# Refining a minibinder against protein phosphatase CheZ

The target is protein phosphatase CheZ from Gammaproteobacteria: MEVTPINRDLLLEKAQELIASLESPETSDEQLETQIDEINTFKDNQLFQELGKMTRDIHDSIMKFRMDSRISDLAETDIPDAKDRLEYVITMTEKAANTAMGVIEEGSPVAEKLSTEAGVLKAQWQKFRKRELSADELRSMGKDVETFFDESEVMMSRLLSGFTEILMAQDFQDLTGQIIRQVINLVDEIETNLVELIKIQGETQAKEEPAKEEEMKLDGPQVPGKETSDDVMKGQDDVDDLLASLGF

The starting minibinder is: SENRRQGKKYVEKYPEFKEEYEEIVEAEETGSASPEIVKFEYASLFAKIAKFALEKYEEILSQ

Here is the predicted structure of the unmutated complex.
Amino acid sequence: MEVTPINRDLLLEKAQELIASLESPETSDEQLETQIDEINTFKDNQLFQELGKMTRDIHDSIMKFRMDSRISDLAETDIPDAKDRLEYVITMTEKAANTAMGVIEEGSPVAEKLSTEAGVLKAQWQKFRKRELSADELRSMGKDVETFFDESEVMMSRLLSGFTEILMAQDFQDLTGQIIRQVINLVDEIETNLVELIKIQGETQAKEEPAKEEEMKLDGPQVPGKETSDDVMKGQDDVDDLLASLGF
Amino acid sequence: SENRRQGKKYVEKYPEFKEEYEEIVEAEETGSASPEIVKFEYASLFAKIAKFALEKYEEILSQ
């Protein structure tokens, strides 16, 4: 931005009018004050334009510096931290799935064995109630019942321990969801920062190639979820082309 | 399910994960895996996709 030069021809005209008014004895003091005020506005307007240009230049430099700092923080701190947290989530969700599968694979035969043994004893108990067991058969059933009670305590304890393991694995679900949501928000922030960088670059260029920019068609990737708005289409269209070239 | 819908959107954007997504959907539809296991598999898939996206951005920002 250049400083607007003083219009010397117009200032000269106003100065000549003032001189003519001073040479006339009929000119009022009020008229002279008006003419002097008109000359003073040349200086005030130039100062205002210079101050406006300097303010704009400082603002643009601050915005660029803030953007560069945010990008550096993202690359050096936020992205590595998020990657570590995602590695933790990946490891723990795979471990939880394997634990749940192992509990099911071990627990099914335990439950089946108990069910089968209970059925056999139920049939023997029904014969006993109908007085269809011999004394030796009754003694044998009594031993089988004692064995069944002892085995049932152990097998039920194993099943309950397995259910507890599954429940402990599921308690992890809130933390997993929180971490995934936090990373999605970070991805949205990265994309927003790239949008702002493109806008800053576009605003600081003195020349534009309108035909090139107008022919850009965006097959733009969308950030997952419903947080995108259709109401900010022009800026988003330019950004979507950049994101598509980056694999979004 | 909500996870299936979300996963479809992610793999349209990241086709590298389409085969893994389709395996999880098949297990969900056929009942070959319990609902709890399917939830963990979707969470693992979504974390992998997010990590892949972060790694791409990290590479770009390092240029």
């Amino acid at each position: 931005m250049e400083v607007t030069p003083i219009n010397r021809d117009l200032l000269l005209e106003k100065a000549q009018e003032l001189i003519a008014s001073l040479e006339s004895p009929e000119t009022s003091d009020e008229q002279l004050e008006t003419q002097i005020d008109e000359i003073n506005t040349f200086k005030d307007n130039q100062l205002f334009q210079e101050l406006g240009k300097m303010t704009r230049d400082i603002h643009d430099s601050i915005m660029k510096f803030r953007m560069d700092s945010r990008i550096s923080d993202l690359a050096e701190t936020d992205i590595p931290d998020a990657k570590d947290r995602l590695e933790y989530v990946i490891t723990m969700t795979e471990k939880a799935a394997n634990t749940a599968m192992g509990v099911i694979e071990e627990g099914s035969p335990v439950a089946e064995k108990l069910s089968t043994e209970a059925g056999v004893l139920k049939a023997q108990w029904q014969k006993f109630r109908k007085r269809e067991l011999s004394a030796d058969e009754l003694r044998s059933m009594g031993k089988d019942v004692e064995t069944f009670f002892d085995e049932s305590e152990v097998m039920m304890s194993r099943l309950l321990s397995g259910f507890t393991e599954i429940l402990m694995a599921q308690d992890f679900q809130d933390l997993t969801g929180q971490i995934i949501r936090q990373v999605i928000n970070l991805v949205d922030e990265i994309e927003t920062n790239l949008v702002e960088l493109i806008k800053i670059q576009g605003e600081t260029q003195a020349k534009e190639e309108p035909a090139k920019e107008e022919e850009m068609k965006l097959d733009g990737p969308q950030v997952p979820g419903k947080e995108t708005s259709d109401d900010v289409m022009k800026g988003q269209d330019d950004v979507d082309d950049l994101l598509a070239s980056l694999g979004f | 399910s909500e996870n299936r819908r979300q996963g479809k959107k992610y793999v349209e954007k990241y086709p590298e994960f389409k085969e893994e997504y389709e395996e999880i959907v098949e297990a969900e539809e056929t009942g070959s895996a319990s609902p709890e296991i399917v939830k963990f598999e979707y969470a693992s898939l979504f974390a992998k996709i997010a990590k892949f996206a972060l790694e791409k951005y990290e590479e770009i920002l390092s240029q």

All structures and binding outcomes here are predictions, and none has been checked by experiment.

## The binder's helices and a connecting loop

The first candidate combines p.Lys9Leu in binder helix 1 with p.Leu54Phe in helix 3, and is predicted to bind far more weakly than the starting design. Originally, binder Lys9 has no lasting contact, while Leu54 nestles among target Ile79, Ala82, Lys83, Val183 and Val187. Phenylalanine may be too bulky there, but no reliable bound structure emerges, and either substitution could be responsible. The starting design remains the baseline, the best design so far.

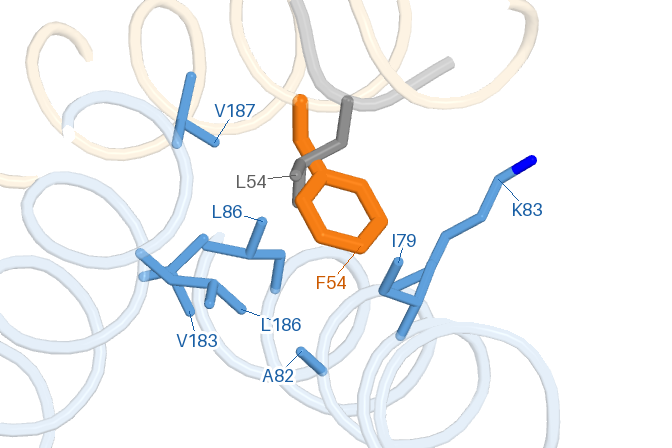
The p.Leu54Phe site near target Ile79, Ala82 and Val187, with the old side chain gray, the new one orange and target residues blue. Throughout, dashed lines are the polar contacts of just the one model drawn; only those that persist from model to model count as bonds in the text.

Next comes p.Ala43Gln in helix 3, which is predicted to strengthen binding. Alanine only grazes target Thr93, Thr176 and Ile180. Glutamine reaches farther, resting against Ile180 and hydrogen-bonding to target Thr176 and the backbone of Gln173. Its amide probably suits this spot because it fills space while finding polar partners. Binder Tyr10 and Lys39 also gain contacts, and the substitution joins the baseline.

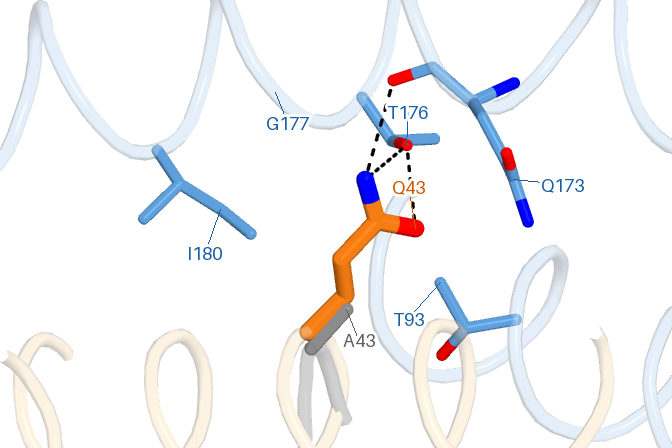
The p.Ala43Gln site beside target Thr93, Gln173, Thr176 and Ile180.

In a binder loop, p.Tyr14Trp brings a predicted gain. Tyrosine lies at the limit of contact with target Val187 and Glu191, whereas tryptophan settles against target Leu246. Binder Ile60 also meets target Leu242, suggesting that the larger ring helps engage the nonpolar residues near the target's C-terminus. Trp14 is carried forward.

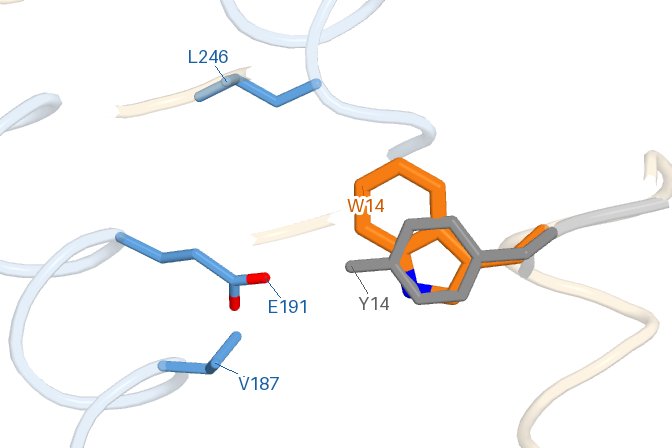
The p.Tyr14Trp site with target Val187, Glu191 and Leu246.

## Around target Val187 and Glu191

Pairing p.Phe46Met with p.Tyr57Leu in helix 3 is predicted to weaken binding. Binder position 46 only brushes the target with either side chain. At position 57, leucine keeps much of tyrosine's packing but loses target Leu194 and, lacking a hydroxyl, the hydrogen bond to target Glu191. That makes position 57 the likelier cause, although the pair does not separate the effects. Neither substitution is kept.

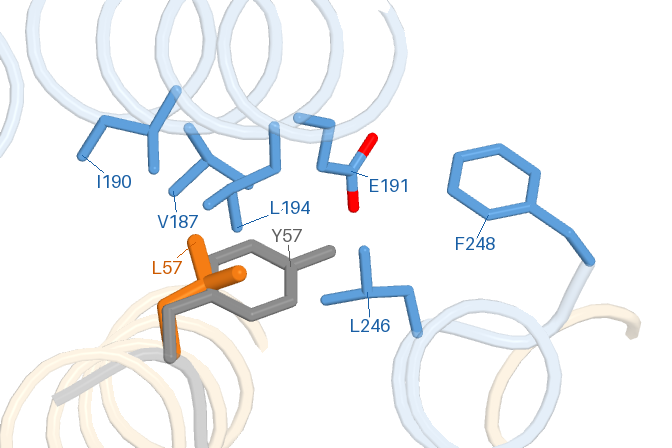
The p.Tyr57Leu site among target Val187, Ile190, Glu191 and Leu194.

With p.Ala53Phe, a turn earlier in the same helix, the candidate ranks far lower. Alanine's methyl group sits against target Val187, which the much larger phenylalanine hardly contacts. Binder Lys48, Lys51 and Ile60 lose packing too. The ring probably cannot fit this close approach and disturbs the seating of the helix, so Ala53 stays.

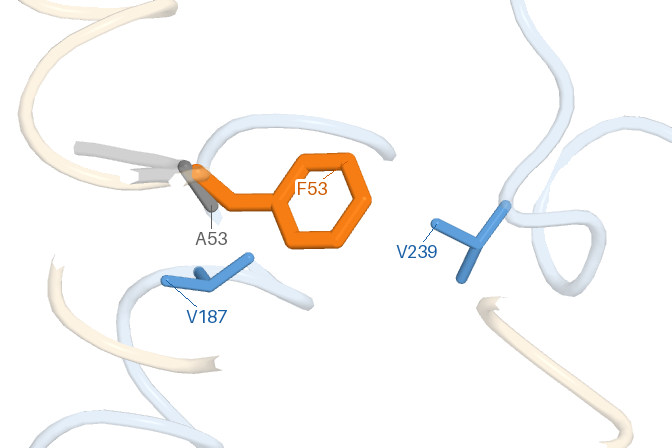
The p.Ala53Phe site with target Val187 and Val239.

In helix 1, p.Lys13Leu produces a large predicted loss. Lysine forms a salt bridge, a pairing of opposite charges, with target Glu191 and leans on target Phe248. Leucine finds no steady partner, the binder shifts position, and its Tyr10, Ala47 and Ala53 lose contacts. With so much rearranged, the loss cannot be pinned on the salt bridge alone. The baseline keeps Lys13.

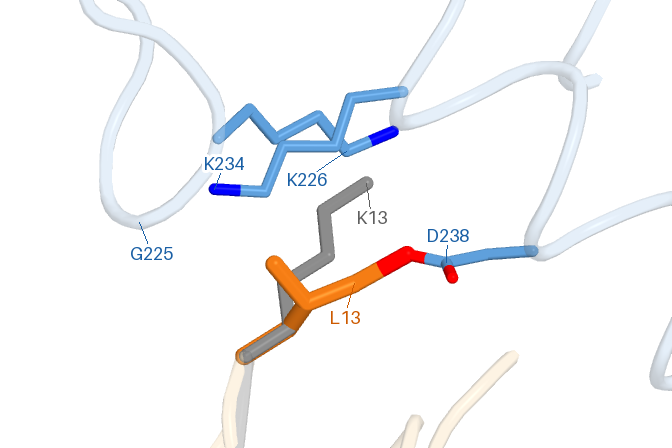
The p.Lys13Leu site, with the old binder laid onto the new pose, near target Gly225, Lys226, Lys234 and Asp238.

## The beginning and middle of helix 3

Early in helix 3, p.Glu36Arg is predicted to impair binding. Glutamate accepts a hydrogen bond from target Gln170, while the longer, positively charged arginine lies against target Ile166 instead. Farther along, binder Phe40 gains target Thr93, but binder Lys48 loses its packing with target Ile90. Arginine's charge or length may be unsuitable here, though the contacts do not settle the cause. Glu36 is retained.

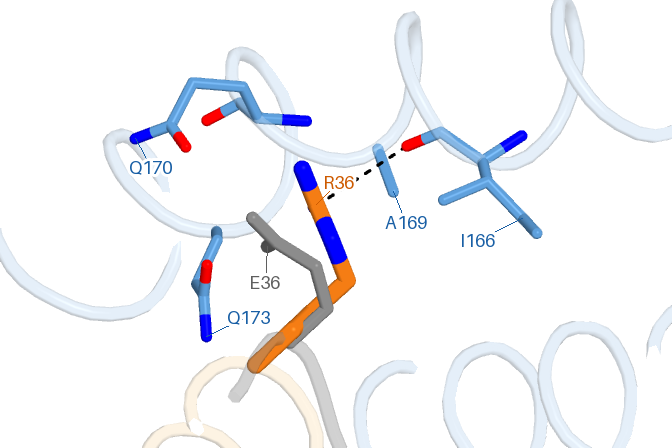
The p.Glu36Arg site beside target Ile166, Ala169, Gln170 and Gln173.

The next candidate couples the reversion p.Trp14Tyr with p.Gln43Phe and ranks far below the baseline. It cannot be placed on the target with confidence, so its contacts are unknown. The reversion removes the tryptophan that reaches target Leu246, and phenylalanine cannot reproduce glutamine's hydrogen bonds to target Gln173 and Thr176. Each removes an earlier predicted gain, so both plausibly contribute. Both are discarded.

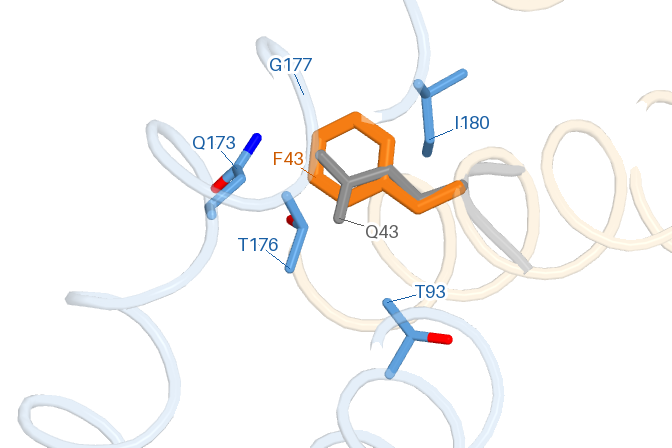
The p.Gln43Phe site, with the variant laid onto the earlier design's pose, near target Gln173, Thr176 and Ile180.

Midway along helix 3, p.Ala50Leu and p.Lys51Tyr together are predicted to improve binding. Binder Ala50 reaches only target Leu86, while leucine also spans across to target Val183, Ile184 and Val187, apparently filling a hydrophobic gap. Tyr51 replaces lysine's salt bridge to target Glu87 with a hydrogen bond and adds packing against target Lys83. This comparison alone cannot divide the credit, and both substitutions enter the baseline.

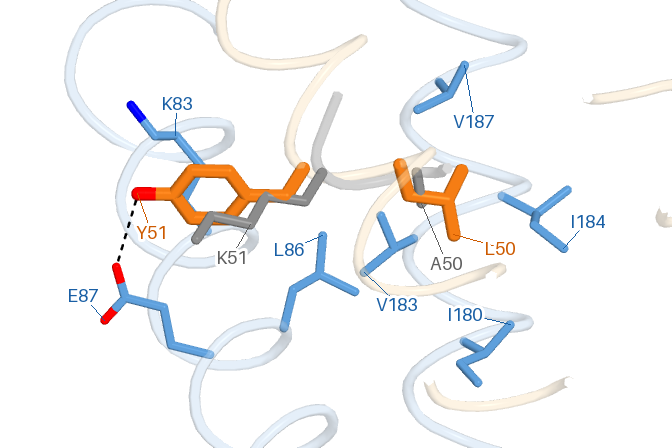
The p.Ala50Leu and p.Lys51Tyr sites with target Lys83, Leu86, Glu87, Val183, Ile184 and Val187.

Combining p.Phe40Met and p.Ala47Arg in the same helix is predicted to weaken binding greatly. In the baseline, binder Phe40 covers target Thr93, Ala96, Ala97, Ala169 and Gln173, and binder Ala47 fits against target Val89 and Ile90. Methionine gives up the flat ring, while arginine brings bulk and charge to a nonpolar spot. Either could be costly, but there is no trustworthy complex to inspect. The pair is dropped.

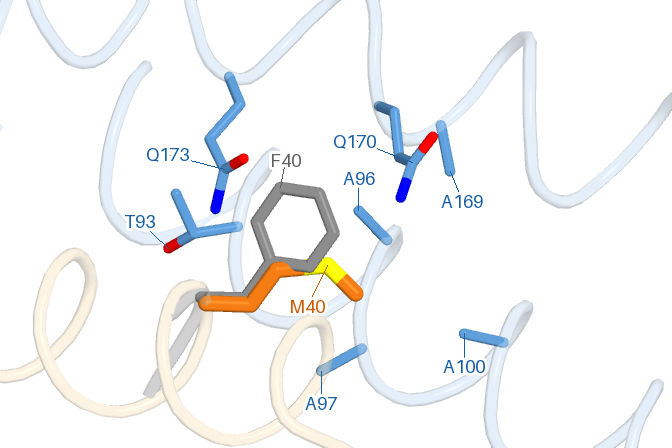
The p.Phe40Met site, with the variant laid onto the earlier design's pose, near target Thr93, Ala96, Ala97 and Ala169.

## The interface edges and the patch around target Lys83

At the far end of helix 3, p.Glu58Arg with p.Leu61Phe leaves predicted binding about the same. Arginine gives up the salt bridge to target Lys83 and hydrogen-bonds to the backbone of target Ala75. Phenylalanine keeps leucine's contacts with target Ile71 and Leu194 and adds Leu74, Ala75, Ile79 and Ile190. Meanwhile, binder Glu36 loses target Gln170. These changes may cancel or may each matter little, and the baseline stands.

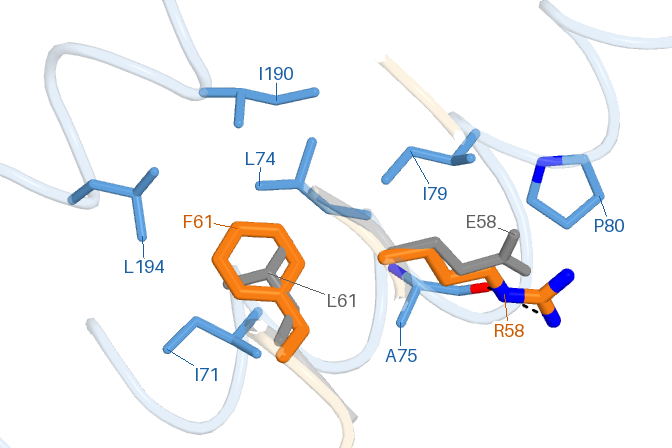
The p.Glu58Arg and p.Leu61Phe sites with target Ile71, Leu74, Ala75, Ile79 and Leu194.

Back in helix 1, p.Lys13Ser ranks roughly level with the baseline and is not adopted. The salt bridge to target Glu191 disappears, but serine hydrogen-bonds to the backbone of target Gly247, and binder Trp14 recovers a lapsed contact with target Leu246. The salt bridge therefore seems replaceable. Taken with the leucine result, this suggests a preference for polar side chains, although the two candidates come from different baselines.

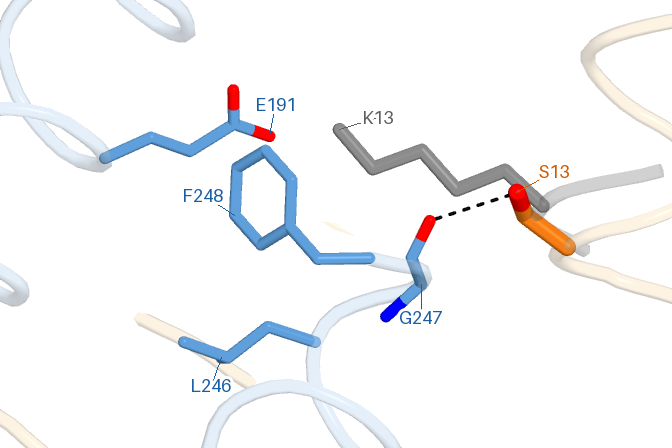
The p.Lys13Ser site near target Glu191, Leu246, Gly247 and Phe248.

On its own, p.Leu61Phe makes no appreciable difference to predicted binding. The ring again extends beyond target Ile71 and Leu194 to Leu74, Ala75, Ile79 and Ile190. The contacts do not explain why this brings no benefit, a reminder that touching more of the target need not raise a design's rank. Leu61 remains.

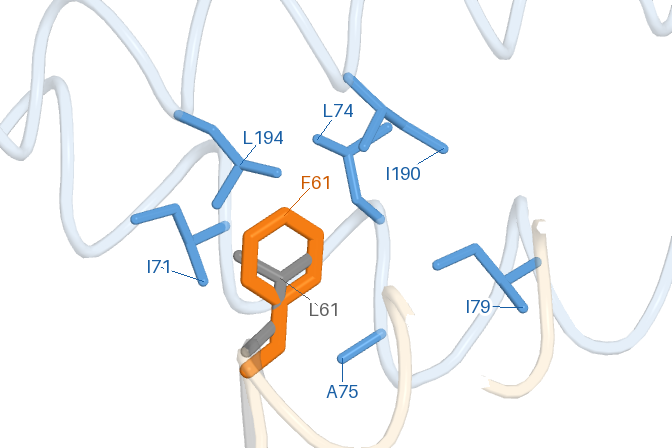
The p.Leu61Phe site among target Ile71, Leu74, Ala75, Ile79, Ile190 and Leu194.

The reversion p.Tyr51Lys is predicted to bind about as tightly as the baseline. Lysine keeps contact with target Leu86 and restores the salt bridge to Glu87, while tyrosine's packing against target Lys83 is lost, as is binder Glu55's salt bridge to that residue. Because this candidate retains Leu50, it points to p.Ala50Leu as the main source of the earlier paired gain. The baseline keeps Tyr51.

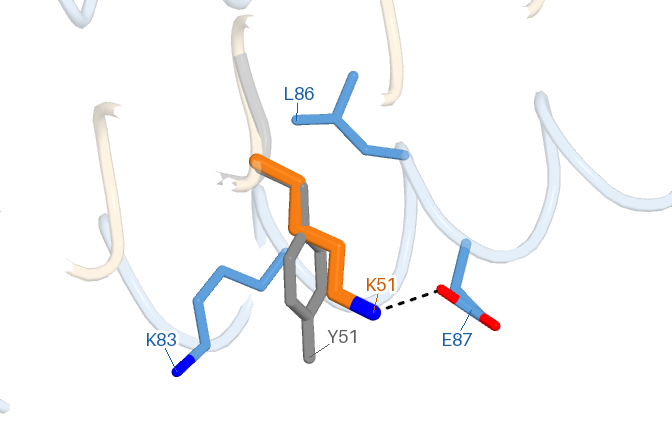
The p.Tyr51Lys site beside target Lys83, Leu86 and Glu87.

A candidate carrying p.Tyr51Phe and p.Leu54Lys is predicted to bind much more weakly, and no dependable bound arrangement is found. Phenylalanine lacks the hydroxyl that bonds to target Glu87, and lysine puts a positive charge where leucine meets target Ile79, Ala82, Val187 and the already positive Lys83. Burying that charge seems the likelier problem, but neither substitution is tested alone. Neither is carried forward.

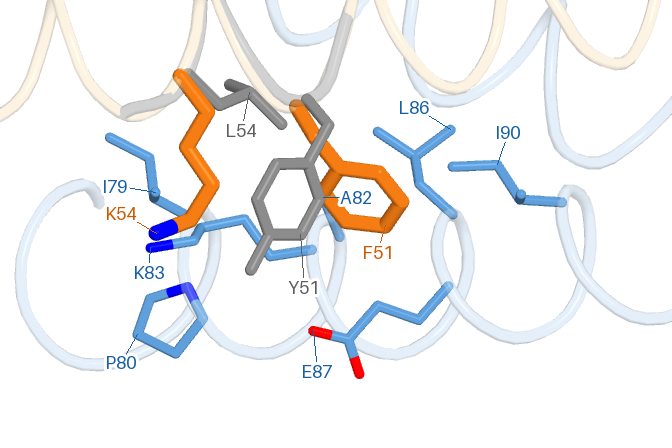
The p.Tyr51Phe and p.Leu54Lys sites, with the variant laid onto the earlier design's pose, near target Ile79, Ala82, Lys83 and Glu87.

Near the start of helix 3, p.Ile37Val leaves the ranking essentially unchanged. Valine is one carbon smaller but still rests on target Ala100 and Met101, which probably explains the tolerance. Binder Glu36 trades target Gln170 for a backbone hydrogen bond with Gln173, and binder Phe40 picks up target Phe172. Ile37 stays.

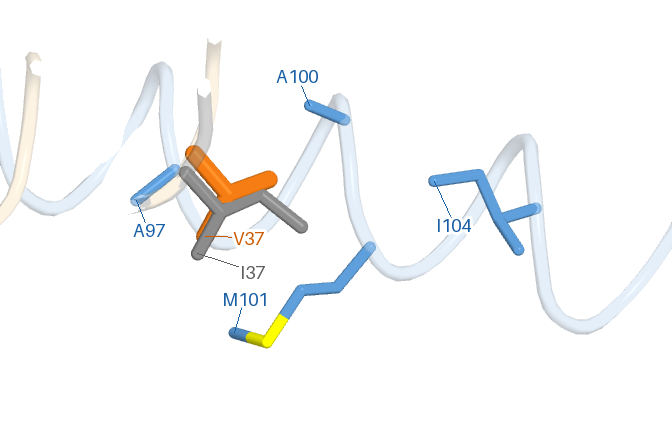
The p.Ile37Val site with target Ala97, Ala100, Met101 and Ile104.

## The whole interface

The best design carries p.Tyr14Trp, p.Ala43Gln, p.Ala50Leu and p.Lys51Tyr. It ranks far higher than the starting design, and its interface is predicted with confidence.

Its sequence is: SENRRQGKKYVEKWPEFKEEYEEIVEAEETGSASPEIVKFEYQSLFAKILYFALEKYEEILSQ

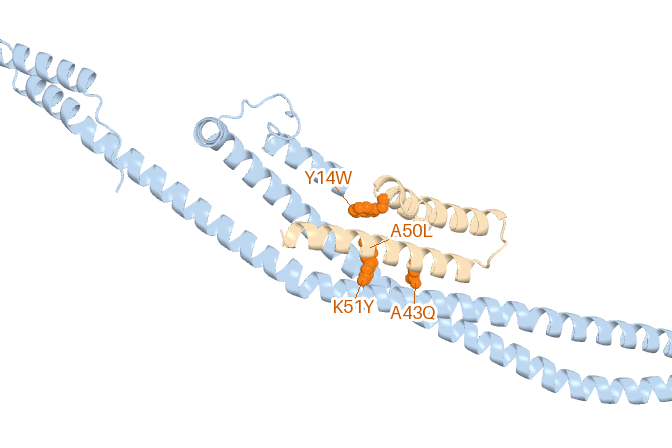
The final complex, with the target pale blue, the binder pale orange and side chains that differ from the start as orange spheres.

The predictions favor a binder whose helix 3 lays a mostly nonpolar face along the target's helices. The clearest gains on that face come from replacing alanines with side chains that match their surroundings: glutamine at binder position 43 to hydrogen-bond with target Gln173 and Thr176, and leucine at 50 to bridge target Leu86 and the patch around Val183. Tryptophan is favored over tyrosine at loop position 14, although its contact with target Leu246 comes and goes and is not a steady feature of the final interface.

The predictions also favor keeping the binder's aromatic Phe40, small Ala47, aliphatic Leu54 and hydrogen-bonding Tyr57, though the evidence for each comes from paired substitutions. Alongside them, binder Lys13, Lys48, Glu55 and Glu58 meet opposite charges on the target. There is latitude for serine at 13, valine at 37, lysine at 51 and phenylalanine at 61, none of which offers a predicted advantage.

The single changes to avoid are a bulky ring at binder position 53, leucine at 13 and arginine at 36. With less certainty, the predictions also argue against phenylalanine at 43 or 54, and against long, positively charged side chains at the nonpolar positions 47 and 54.